Replacing side chains on a minibinder against a peroxiredoxin

The binder covered a mostly helical surface of the thioredoxin-dependent peroxiredoxin from Deinococcus hopiensis. One patch offered proline, histidine and leucine side chains, another offered leucine and aromatic rings, and arginines lay around both. The binder, an 86-residue minibinder, met this surface with three helices. All structures and effects on binding were computed with a model, not measured.

Target sequence: MAPNATPALQTGEPAPDFTALDENGRPVTLSSYRGRWVVLFFFPRASTSHCQMQARRFQALYPEFHLAHAAIAGVSVDPRHSQERFRSACQLSFPLVADADQAVSSAYGVLGEPMPEEDLPVTRRETFLISPEGHIAYRWEGVVPNVHADEVLDQLREMQGMPLLPRQRHREKERQPSSCLRNGCGFTAWCVERSKRKRAYR

Starting binder sequence: GHEPYLEYFRNQLADVLVELEMDLTEQEMEGIREAIILTIERIGDVLDDNDFSEEEEAELMEVARRLFEALQRLMRMMEEARRRNQ

Co-folded model of the target and the binder:
Amino acid sequence: MAPNATPALQTGEPAPDFTALDENGRPVTLSSYRGRWVVLFFFPRASTSHCQMQARRFQALYPEFHLAHAAIAGVSVDPRHSQERFRSACQLSFPLVADADQAVSSAYGVLGEPMPEEDLPVTRRETFLISPEGHIAYRWEGVVPNVHADEVLDQLREMQGMPLLPRQRHREKERQPSSCLRNGCGFTAWCVERSKRKRAYR
Amino acid sequence: GHEPYLEYFRNQLADVLVELEMDLTEQEMEGIREAIILTIERIGDVLDDNDFSEEEEAELMEVARRLFEALQRLMRMMEEARRRNQ
Repeated sequence: MAPNATPALQTGEPAPDFTALDENGRPVTLSSYRGRWVVLFFFPRASTSHCQMQARRFQALYPEFHLAHAAIAGVSVDPRHSQERFRSACQLSFPLVADADQAVSSAYGVLGEPMPEEDLPVTRRETFLISPEGHIAYRWEGVVPNVHADEVLDQLREMQGMPLLPRQRHREKERQPSSCLRNGCGFTAWCVERSKRKRAYR
Repeated sequence: GHEPYLEYFRNQLADVLVELEMDLTEQEMEGIREAIILTIERIGDVLDDNDFSEEEEAELMEVARRLFEALQRLMRMMEEARRRNQ
């Protein structure tokens, strides 16, 4: 995928730092994430069906991103109140940046053409994977909303290497998690359930 | 031998502990709760799938224990937040 006509951000370059407000009026500062991976996904408009599909899939995978030491943040030019409604509708655990002044979207080179019925530009659907050192590790320009979060997680895991230690990927599909954990058991009960599983496995 | 797993999960615990000091929304707390649960499950999977020394296993079990403590702390924070919203 070729960059846009202006000098586009390339893999290896520092990601432009920013501080902008999320849907709750709290500041989101990119450089505050140093030490963690950051998935920064830009979307055209809050609450549309494709944007909800994308955000919901990121939310469904949120624990996996967290396990991979990655934070997630969404960005669009929508005002705070629209982002707040979007977050609530999708029950998101990650912030949505209200980039109403377009500063973040402009810095990332993702502002699209203004829509004819609206005087405001919208952001293109692009995602940046930003390393713990603050550099662009990967950029997606052709996002398919319903599978994109899975794509990002796969790329992140591949770059890290460690979370993809082959569990003998041919061995089995799934190790049943302890059901007591999902029911609120404590550490001791969890240890007992593990001991039963190990005996049954032999 | 299996120091990369231990370092990996210790880093995950550290992330959780930092997050619990933040001013979190209820949705953010729910996301962290799910993340802690997944992490504990993954520790169990790693312990089941690998032959660790007794010392290595004890260290991973200690990380799991601390994650359980963090989970309990988070659930108390969530319960307190619900009471304040009355």

At the start, the binder's first helix ran past target H66, L67 and H69, its third lay against target L181, F187 and W190, and its second spanned both patches. Each mutant carried one replacement in the binder, made on the best design so far.

According to the prediction, P4E in the first helix made the binder worse at holding the target. The proline had no consistent contact, and the glutamate only grazed target P163. Elsewhere, binder Y8 lost its packing against target L67 and binder E19 its salt bridge to target R36, so the harm may have been indirect. Proline stayed.

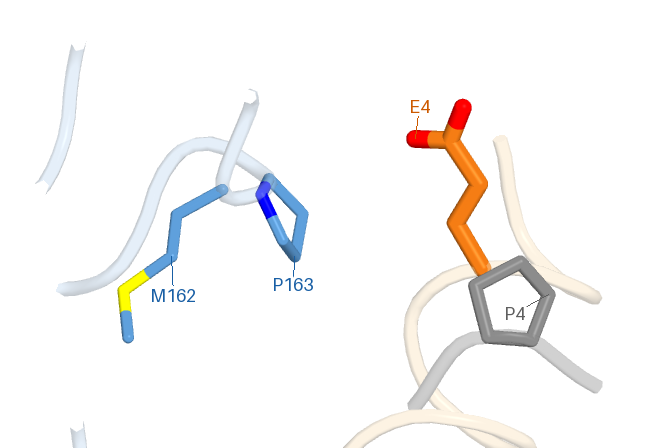
P4E is shown near target M162 and P163, with the old side chain gray, the new one orange and the target's residues blue. In every panel, a dashed line is a polar contact in that particular model; the text goes by what most predictions agree on, which may be fewer bonds.

R42M, in the second helix, was predicted to leave binding about the same. The arginine had formed a salt bridge with target E64 and rested on L67, but it also sat near the like charge of target R157. Methionine gave up both charge interactions and lay against target L67 and L165. The gains and losses plausibly cancelled, and the replacement was not kept.

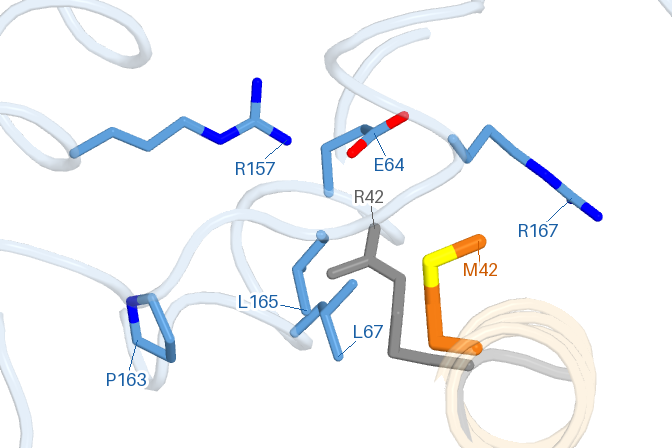
R42M is shown with target E64, L67, R157 and L165.

For E41L, also in the second helix, the computed consequence was a large loss of binding. Leucine preserved the contact with target L181 but could not form the glutamate's salt bridge to target R182. The distant pairing of binder E19 with target R36 also disappeared, so the local bridge may not have been the whole cause. Glutamate was retained.

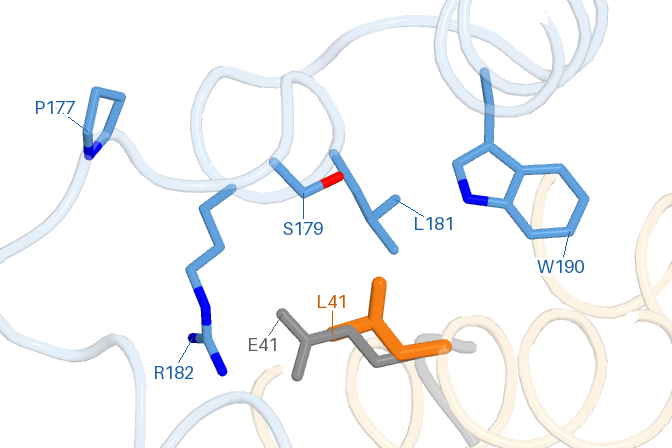
E41L is shown with target L181, R182 and W190.

Relative to the best design so far, F68Y in the third helix greatly weakened the predicted association. Phenylalanine had nestled among target L181, G186, F187 and W190, whereas the mutant could not be placed reliably on the target and was dropped. Tyrosine adds a hydroxyl, which may have been too bulky or too polar for this greasy site.

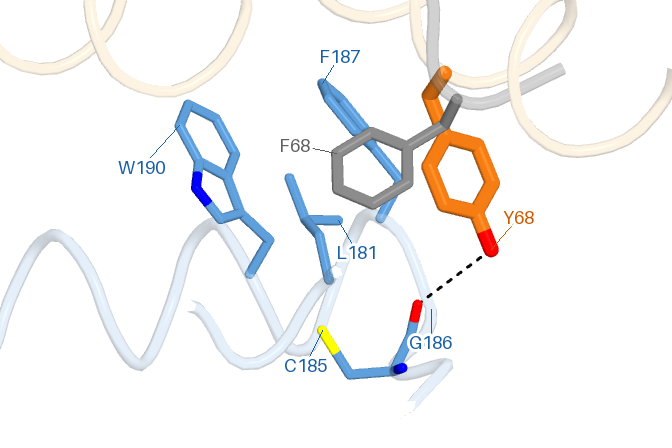
F68Y is shown with target L181, G186, F187 and W190.

The next mutant carried E19Q in the first helix, and its modelled binding was sharply diminished. The glutamate had paired with target R36 while hydrogen bonding to and leaning on target H66. Glutamine has a similar shape but no charge, which suggests that the charge mattered, although no trustworthy complex emerged to show its contacts. The replacement was discarded.

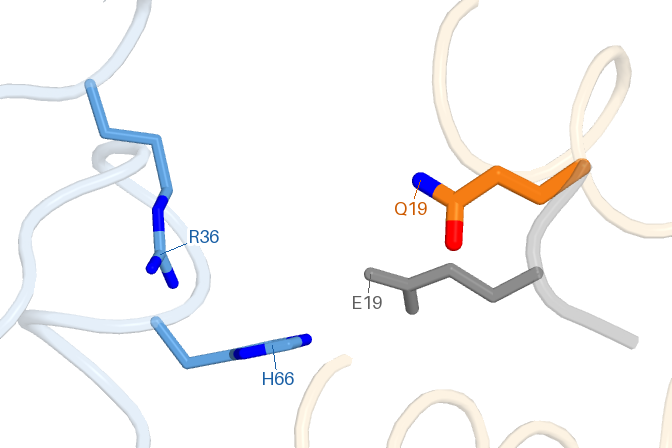
E19Q is shown with target R36 and H66.

Carrying L38I in the second helix, the binder was expected to interact far more weakly than the best design so far. Leucine had reached target P63, E64 and L67, but isoleucine reached only P63. The two are isomers, and isoleucine's branch nearer the backbone probably put its bulk where it could not span the patch. Leucine stayed.

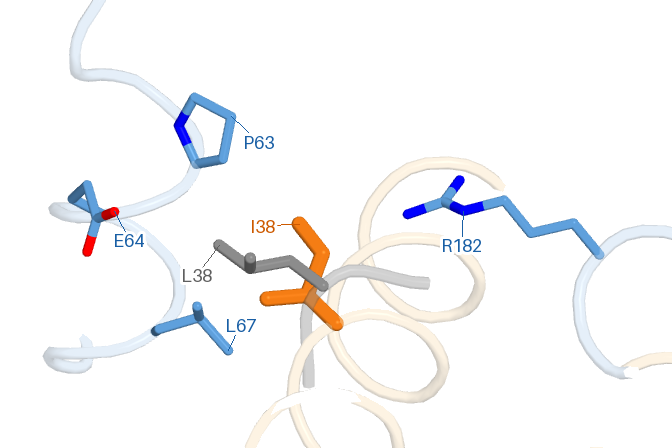
L38I is shown with target P63, E64 and L67.

By the prediction, R42Q left the binder far worse at holding the target. Glutamine lost the salt bridge to target E64 and merely brushed L67, R157 and L165. Methionine had lost the same bridge with little effect, so this position seemed to need either a charge pair or hydrophobic packing in its place. Arginine was retained.

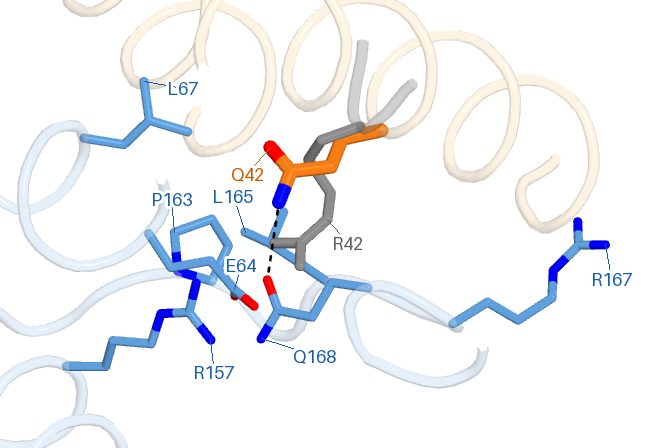
R42Q is shown with target E64, L67, R157 and L165.

G44S, in the second helix, was predicted to strengthen binding. Glycine had scarcely reached target W190 and R194, while serine hydrogen bonded to R194 through both its backbone and its side chain. A salt bridge also appeared between binder E57 and target K198. A small polar group apparently suited the space beside the arginine, and this mutant became the best design so far.

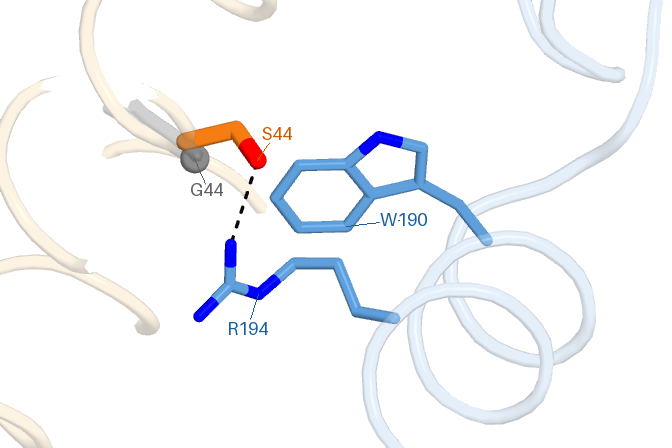
G44S is shown with target W190 and R194.

On that new background, G31A in the second helix brought a large computed loss of binding. Glycine had sat lightly against target Y62 and S93, and the added methyl group pressed on Y62. Meanwhile, binder Y8 and L38 both lost their hold on target L67. Even a methyl may have been enough to shift the binder at such a close approach, and glycine stayed.

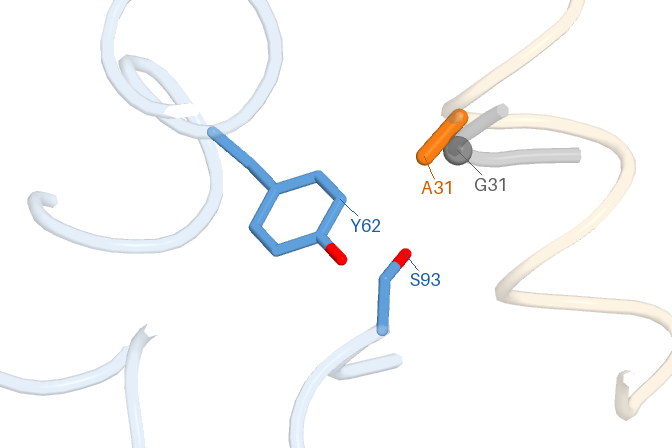
G31A is shown with target Y62 and S93.

Compared with the best design so far, A35L, one helical turn further on, greatly weakened the modelled association. Alanine had fitted against target H66, but with leucine the model found no dependable arrangement of the complex. The larger side chain probably lacked room, and it was not kept.

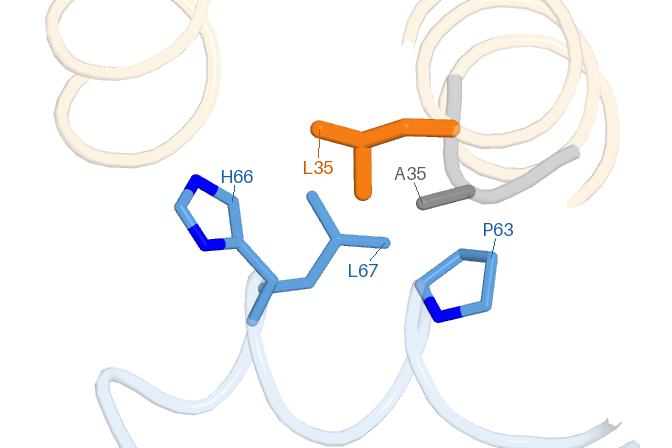
A35L is shown with target P63, H66 and L67.

Next came L24F, in the loop after the first helix, and predicted binding was essentially unaffected. Both leucine and phenylalanine only skimmed target R26, so the ring apparently found nothing more to grip. The best design so far stood.

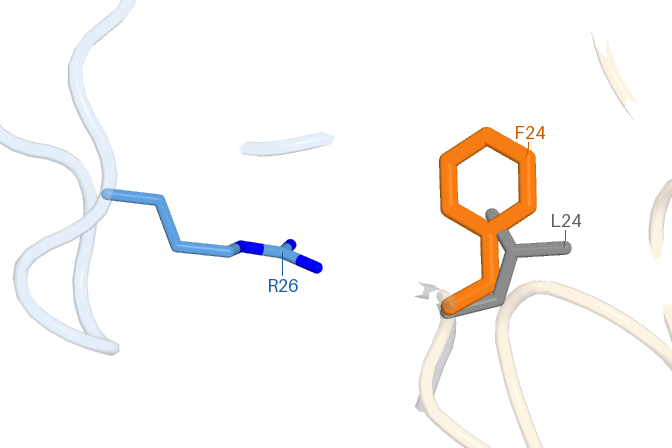
L24F is shown with target R26.

With F68I, the binder formed a stronger predicted interaction than the best design so far. Isoleucine touched the same target residues as phenylalanine: L181, G186, F187 and W190. Given the result with tyrosine, a compact, wholly nonpolar side chain may have seated better there. Binder A35 gained packing against target P63, as did binder S44 against target W190, although S44 lost its backbone hydrogen bond to target R194. The salt bridges from binder E41 to target R182 and binder E57 to target K198 also went, suggesting that neither was essential. F68I was carried forward alongside G44S.

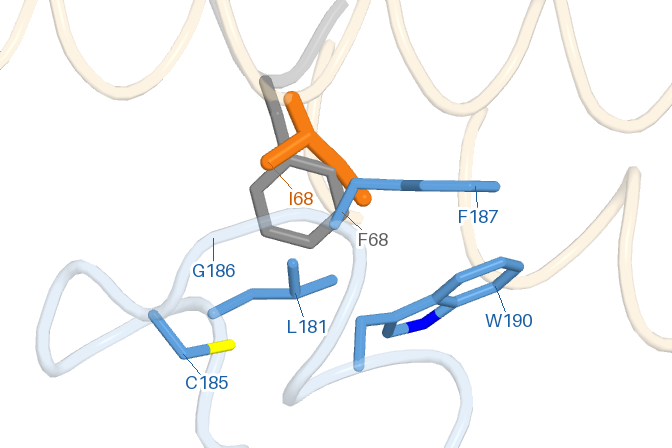
F68I is shown with target L181, G186, F187 and W190.

The model indicated that I32T, in the second helix, made the binder worse at holding the target. Both side chains had only marginal contact with target Y62, and the interface contacts did not explain the decline. Isoleucine stayed.

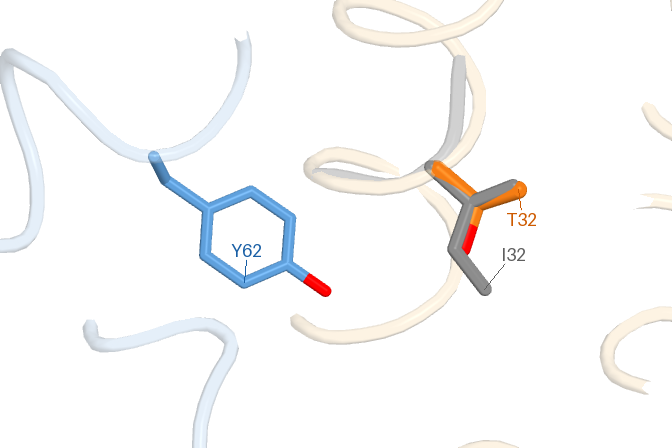
I32T is shown with target Y62.

L38I, now made alongside G44S and F68I, was predicted to weaken binding severely. As before, isoleucine kept target P63 but let go of E64 and L67, and this time binder R42 also came away from target L67. The repeat supported the idea that leucine's shape mattered, and the mutant was set aside.

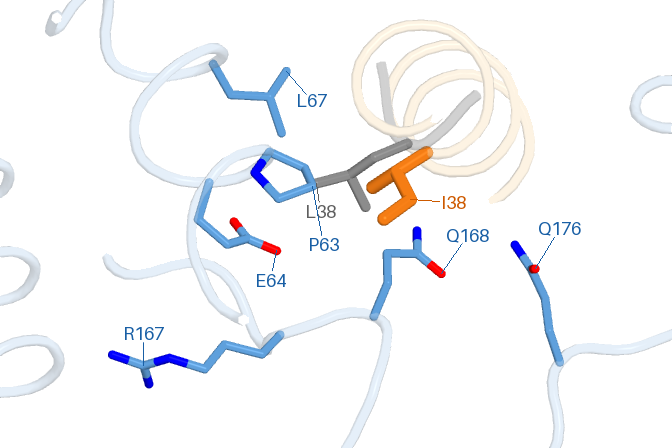
L38I is shown with target P63, E64, L67 and R167.

For G31A on this same background, the computed result was a large loss of binding. The glycine's backbone hydrogen bond to target S93 gave way to alanine packing against target Y62, and binder Y8 again lost its hydrogen bond to the backbone of target L67. New contacts elsewhere apparently could not make up for the disturbed fit, and glycine was retained.

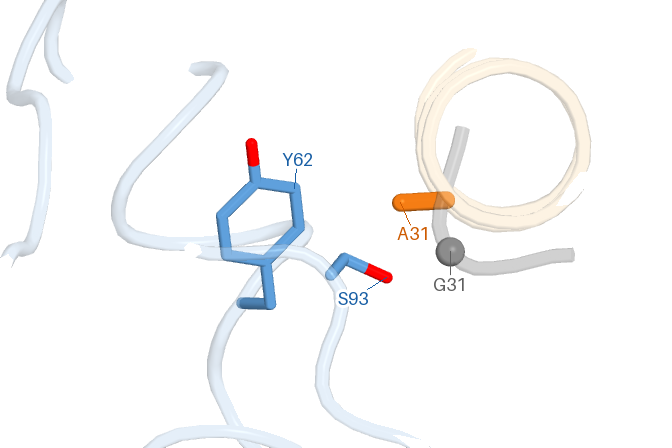
G31A is shown beside target Y62 and S93.

Relative to the best design so far, V46A in the second helix did not appreciably alter the predicted association. Neither valine nor alanine made lasting contact with the target, which probably explains the tolerance, though some contacts along the binder's first helix rearranged. The replacement was not adopted.

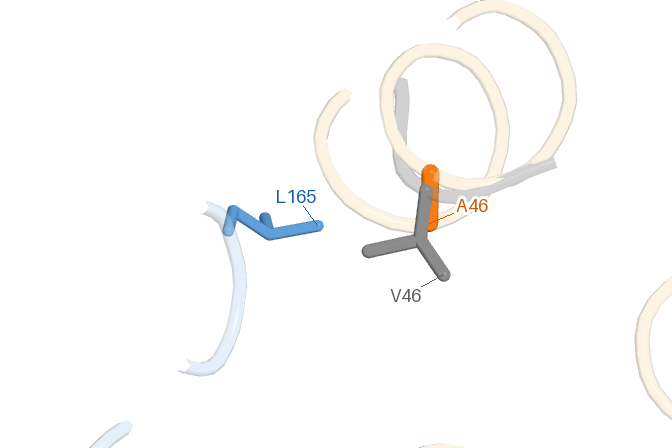
V46A is shown with target L165.

The best design overall combined G44S and F68I. It was predicted to bind far better than the starting design, and its interface was modelled with confidence.

Final binder sequence: GHEPYLEYFRNQLADVLVELEMDLTEQEMEGIREAIILTIERISDVLDDNDFSEEEEAELMEVARRLIEALQRLMRMMEEARRRNQ

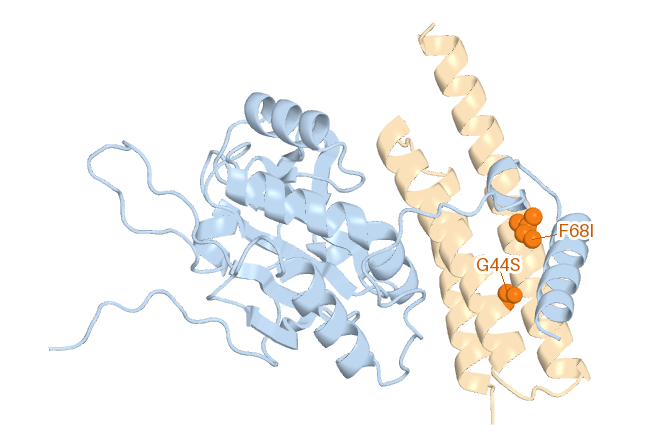
The whole final complex is shown with the target pale blue, the binder pale orange and the side chains changed by G44S and F68I as orange spheres.

Against this target, the predictions favor a close fit to both patches. Around target P63, H66 and L67, they favor leucine at binder position 38 and a small alanine at 35, with binder Y8 and Q12 supplying hydrogen bonds and glycine at 31 leaving room beside target Y62 and S93. Against target L181, F187 and W190, they favor a compact hydrophobic residue at binder position 68, with isoleucine ahead of phenylalanine. The surrounding arginines are best met by polar partners: binder E19 for target R36 and binder S44 for target R194. Binder position 41 does better with glutamate than leucine, while 42 accepts arginine or methionine but not glutamine.

The predictions argue against adding bulk at binder positions 31 and 35, moving the branch at 38, neutralizing 19 or placing tyrosine at 68. They also favor keeping binder P4 and I32 over the replacements tried, even though those residues contributed little direct contact.